The target is a CheW-like domain-containing protein from Gammaproteobacteria: MAQLPSDISSLLIPMQGRPWMVPNIVVAEVIPLRQPDRPGHGPEWLLGWLSWRDQQIPLLSFEKLNESGQVTIGQDARIAVLNTVASKAPFYAVIVQGIPRLMKVAKDDPVEEPVDTGPAEAMYIQVGGDLAVIPDLDAIEGAVAGLQKPA

The starting binder was a nanobody, numbered here sequentially along its chain: QVQLQESGGGLVQAGDSLRLSCTTSGSIFGIYAMGWFRQAPGEEREFGASIDSGGSTKYADSVKGRFTISRDNAKNTVYLQMNSLKAEDTAVYYCAADLFFPSDRAEEYDYWGQGTQVTVSS

The site lay mostly on two target loops, L33 to P39 and Q70 to Q75, with strand residues L47, L59 and I95 and the helical K64 alongside. The binder's CDR3 met the first loop and its CDR1 the second. All complexes were modelled, and every binding outcome is a prediction drawn from them, not a measurement.

The first step was D98R, in CDR3, where the aspartate had hydrogen-bonded to target Q35. The mutant's predicted binding was enhanced, and it became the best design so far. R98 lay against Q35, and the backbone of binder L99 gained a hydrogen bond to that glutamine. The new bond may have seated CDR3 better, although binder F100 and F101 lost some packing.

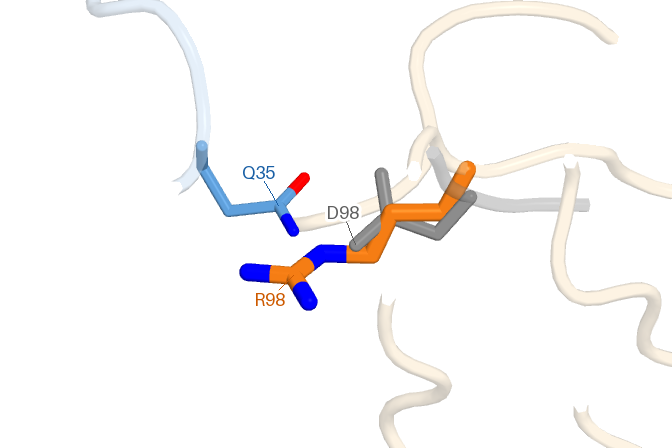
D98R beside target Q35, with the old side chain gray, the new one orange and target residues blue. Here and below, any dashes link polar atoms that lie close in one sampled model; the description keeps to bonds found in a majority of the models.

Next came S27R/G30T/F100R. S27 had hydrogen-bonded to target K64 and V71, G30 had grazed V71 to I73, and F100 had nestled among L33, R34, L59, I73 and I95. Bearing these replacements, the binder was predicted to bind far less strongly. It adopted a different pose, with R27 at the backbone of target G74 and Q75, T30 at Q35, and R100 at the backbone of G40, P43 and L46. A charge probably suited the hydrophobic pocket poorly, though F100R was not tested alone.

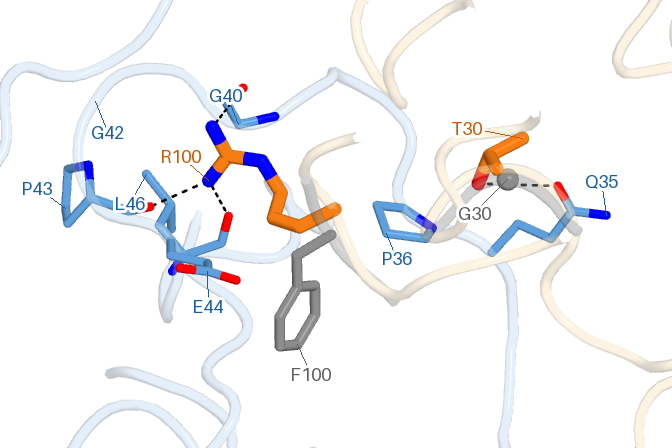
F100R and G30T near target Q35, G40, P43 and L46, with the old binder laid onto the new pose.

S27R/I28T/F101Y changed S27 again, along with I28, which had rested on target K64 and V71, and F101, which had touched L33. Under this combination, computed binding was far worse. The pose again differed: R27 met target Q75, T28 met I73, and Y101 lay along Q35 to P39. Both designs with S27R had moved, so losing the serine's bonds may have contributed.

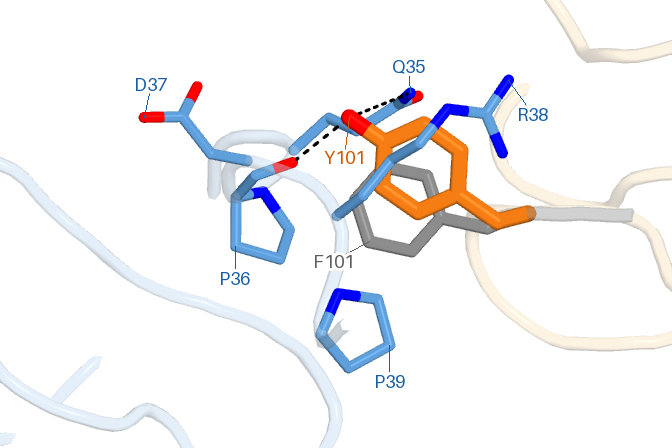
F101Y beside target Q35 to P39, with the old binder laid onto the new pose.

G30E/L99Y/F101L replaced the lightly touching G30, the L99 that lay on target P36, and the F101 at L33. Predicted binding was enhanced, and this mutant became the best design so far. In a shifted pose, E30 formed a salt bridge with target K64, which binder S27 and I28 had released. Y99 reached target R38 and P39 and hydrogen-bonded to the L47 backbone, while L101 covered L33 and R34 and bonded through its backbone to Q35. Binder Y32 and S53 also gained hydrogen bonds, to target R38 and the I73 backbone respectively. The gain plausibly came from this whole network.

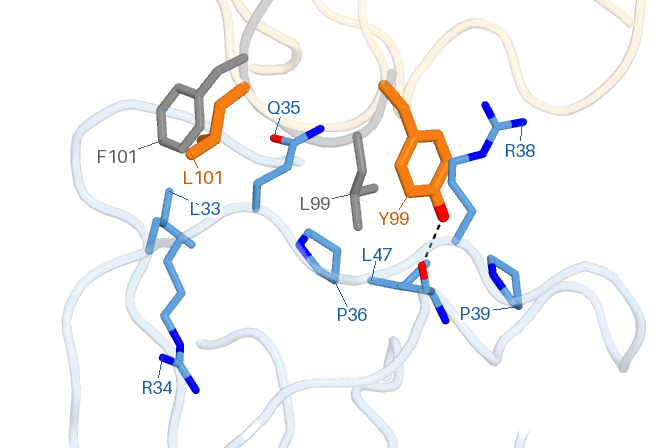
L99Y and F101L among target L33, R34, Q35, R38, P39 and L47.

In Y32F/D52N/Y111W, the outgoing Y32 had bonded to target R38, D52 had touched G74 and bonded to the Q75 backbone, and Y111 had brushed R38. With these replacements, the binder was expected to bind far less strongly. No reliable pose emerged, so there were no new contacts to interpret. Removing the Y32 hydroxyl was one possible cause.

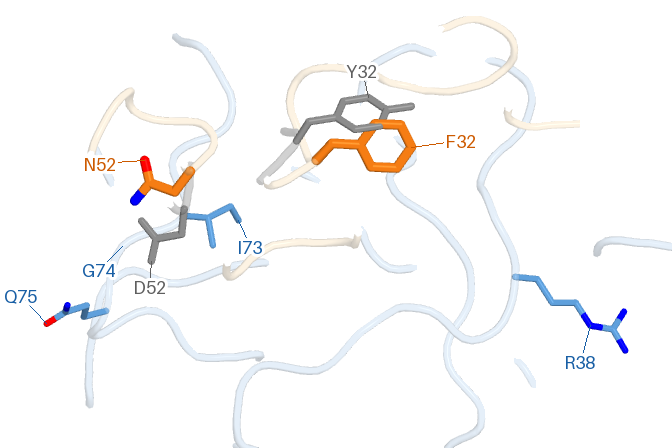
D52N and Y32F with target R38, I73, G74 and Q75.

D52W changed only the CDR2 aspartate beside target G74 and Q75. Under it, predicted binding was essentially unaffected, and the replacement was not kept. W52 spread across target L33 and I73 to Q75, and binder G54 and S56 gained hydrogen bonds to that loop's backbone. These gains may have merely offset the loss of the aspartate's bond and of S53's packing on target I73.

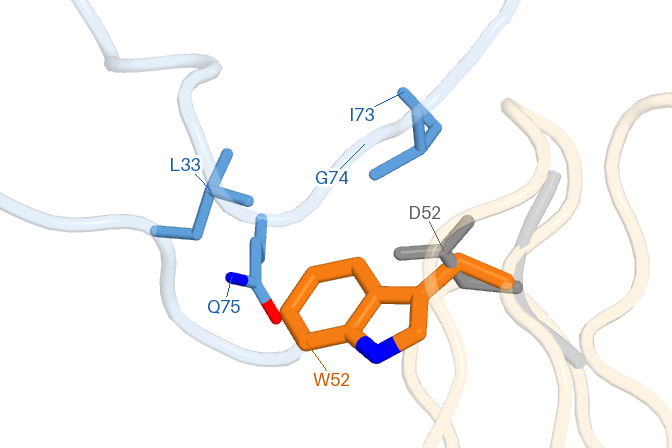
D52W against target L33, I73, G74 and Q75.

The next step was I31L/S53R/R98K. I31 had sat on target L47 and I73, S53 had bonded to the I73 backbone, and R98 by now only skimmed Q35. The mutant's modelled binding was greatly diminished. L31 moved to target V71, K98 hydrogen-bonded to Q35, and R53 made only glancing contact. Binder F100 also lost target L47. Arginine was perhaps too long to make the serine's close backbone bond.

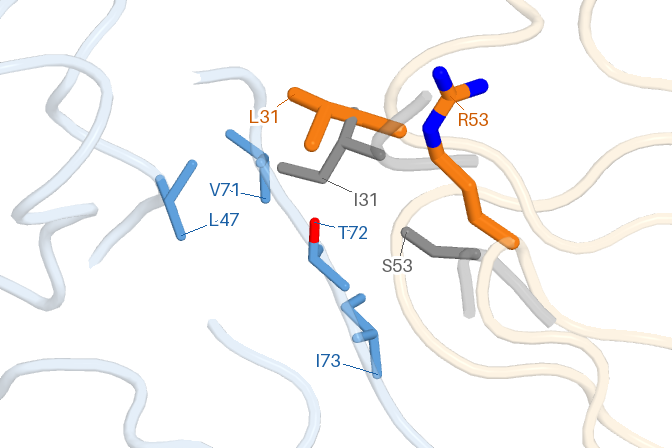
I31L and S53R near target L47, V71, T72 and I73.

I31R/D52E/F100Y revisited I31 and D52 and altered F100, then enclosed by target Q35, P36, L47, L59, I73 and I95. Carrying all three, the binder was predicted to bind much less strongly. The pose shifted, with R31 at the backbone of target P43 and L46, E52 at T72 and I73, and binder S53 detached. Y100 no longer reached target L59 or I95, suggesting that the pocket disfavored even a hydroxyl, although the other replacements could have displaced the ring.

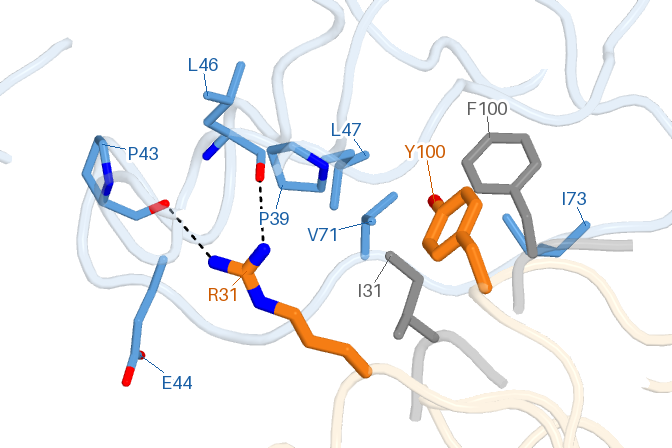
F100Y and I31R among target P43, L46, L47, V71 and I73.

Y32F/S56A/L101F altered the residues that met target R38, Q75, and L33 to Q35, respectively. Under these replacements, computed binding was far worse. F32 and A56 had no stable contacts, and F101 kept only target L33. The shifted pose brought binder I28 back to target K64 and V71 but pulled S53 off I73. Several polar links had gone together, which probably outweighed the recovered packing.

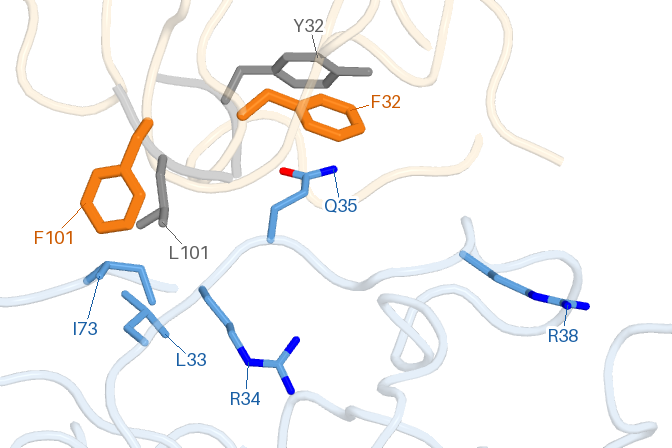
L101F and Y32F near target L33, R34, Q35 and R38.

Y99D stood alone, replacing the tyrosine that lay on target R38 and P39 and bonded to Q35 and the L47 backbone. The mutant's predicted binding was sharply diminished, and no dependable pose was found. Despite the nearby arginine, a short acid evidently could not substitute for the tyrosine, probably because it lacked the reach and packing surface.

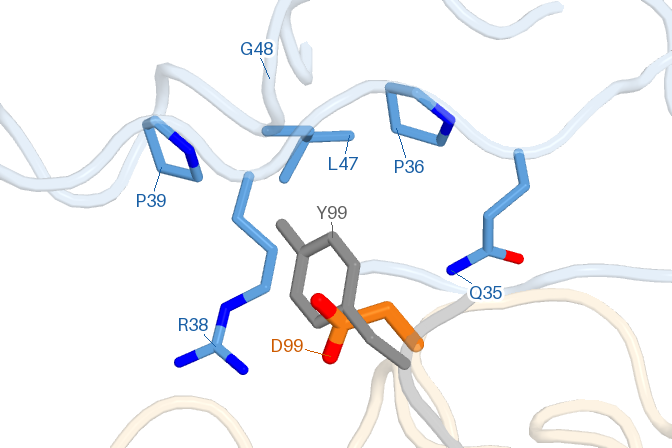
Y99D with target Q35, R38, P39 and L47.

D52L/S53N/Y99E changed the same tyrosine and the CDR2 pair that held the backbone of target Q75 and I73. Bearing these replacements, the binder was expected to bind far less strongly. E99 formed a salt bridge with target R38, L52 touched I73, and N53 bonded to the V71 and I73 backbone. However, position 99 lost target P39 and L47, and binder Y32 lost R38. The charge pair apparently could not make up for the combined losses.

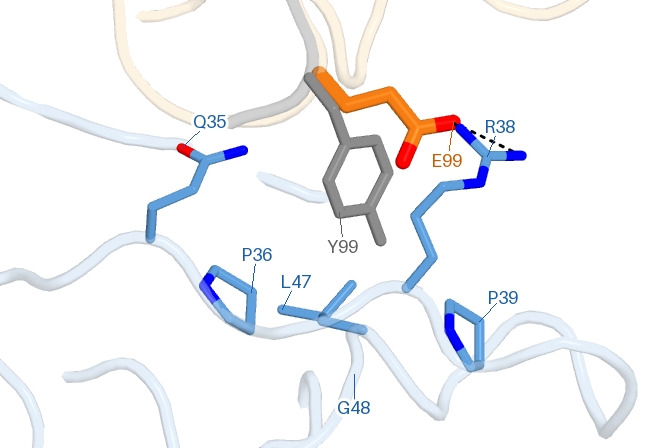
Y99E beside target Q35, R38, P39 and L47.

S53A/Y99I/Y111D replaced S53 at target I73, Y99 between R38 and L47, and Y111 at the edge of R38. Under this set, modelled binding was much worse. A53 kept its packing without the hydrogen bond, I99 retreated to target Q35 and P36, and D111 paired with R38, which binder Y32 had left. Again, a salt bridge to R38 seemed a poor exchange for the lost contacts.

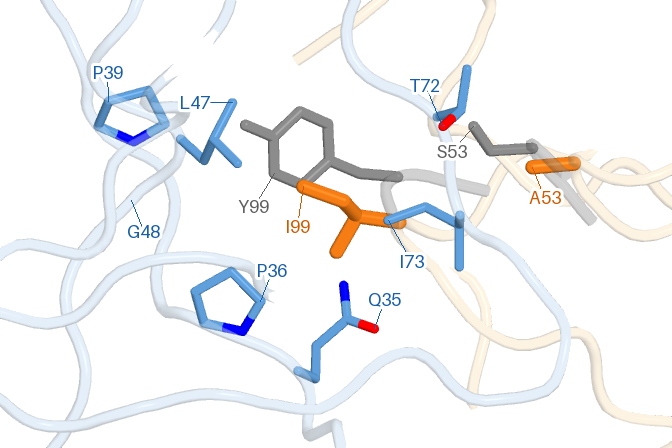
Y99I and S53A near target Q35, P36, L47 and I73.

Y32H/S56A/Y99F changed the partners of target R38 and Q75 and removed the Y99 hydroxyl near the L47 backbone. Predicted binding of this mutant was diminished, though less severely. H32 and A56 made no lasting contacts, while F99 still touched target R38 and L47 and kept its backbone bond to Q35. Retaining the ring may have limited the damage.

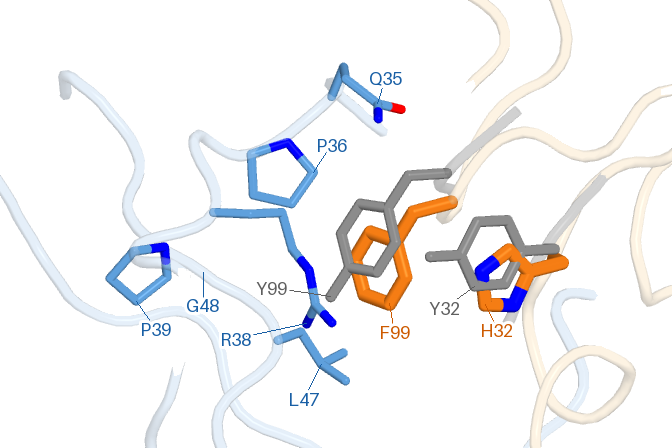
Y99F and Y32H with target Q35, R38, P39 and L47.

In E30D/I31V/Y111I, E30 had paired with target K64 and touched Q70, I31 had rested on L47 and I73, and Y111 had scarcely met R38. With these replacements, the binder was predicted to bind more strongly and became the best design so far. D30 kept the glutamate's contacts and added target V71, V31 made only light contacts, and I111 had no steady partner. Shorter side chains may have let CDR1 settle better, but the contacts did not clearly explain the gain.

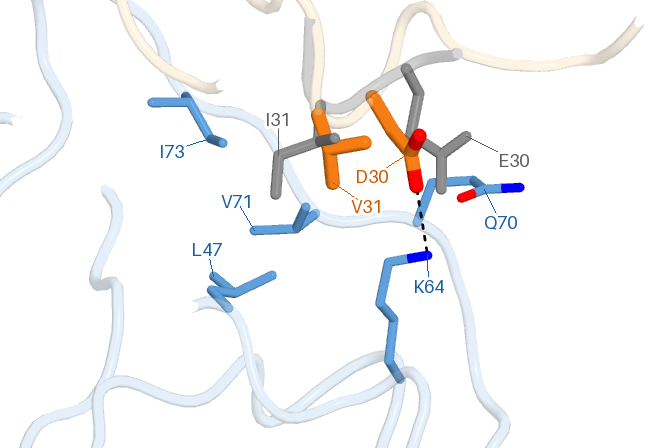
E30D and I31V among target L47, K64, Q70, V71 and I73.

S53P replaced only the serine that touched target I73 and bonded to its backbone. Under it, predicted binding was far worse. P53 still touched I73, but the bond vanished, and binder S56 and F100 lost target Q75 and Q35, respectively. Proline cannot donate a hydrogen bond and may also have distorted CDR2.

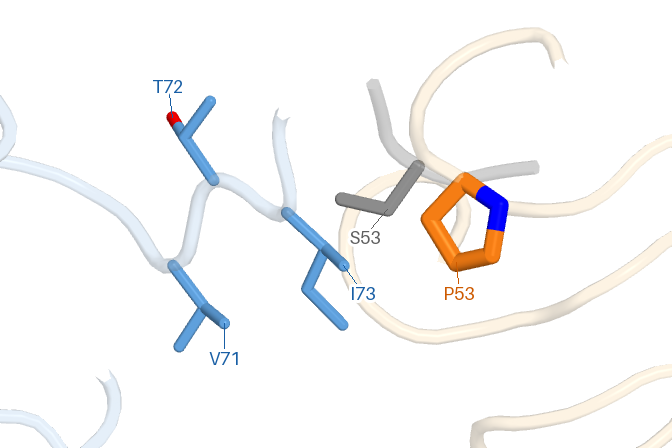
S53P beside target V71, T72 and I73.

The best design overall carried G30D/I31V/D98R/L99Y/F101L/Y111I. It had a confidently modelled interface and was predicted to bind far better than the start: QVQLQESGGGLVQAGDSLRLSCTTSGSIFDVYAMGWFRQAPGEEREFGASIDSGGSTKYADSVKGRFTISRDNAKNTVYLQMNSLKAEDTAVYYCAARYFLPSDRAEEYDIWGQGTQVTVSS

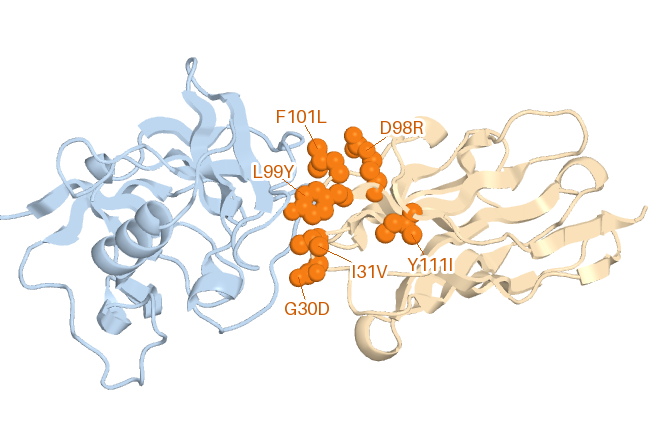
The final complex, with the target pale blue, the binder pale orange and the side chains that differ from the start as orange spheres.

For this target, the predictions favor an interface centered on CDR3: phenylalanine at binder position 100 in the pocket of target L47, L59, I73 and I95, and tyrosine at 99 spanning R38 and L47. They also favor arginine at 98 and leucine at 101, with target Q35 held by R98 and the backbone of 99 and 101. Around this core, they favor an acid at binder position 30 for target K64, a modest branched hydrophobe at 31, tyrosine at 32 for R38, and serines at 53 and 56 for the I73 backbone and Q75. Position 52 accepted tryptophan without benefit.

The clearest things to avoid, each tested alone, are aspartate at 99 and proline at 53. Evidence from combined replacements also argues against polar groups at 100, removing the Y32 hydroxyl, and trading the Y99 ring for a salt bridge to target R38.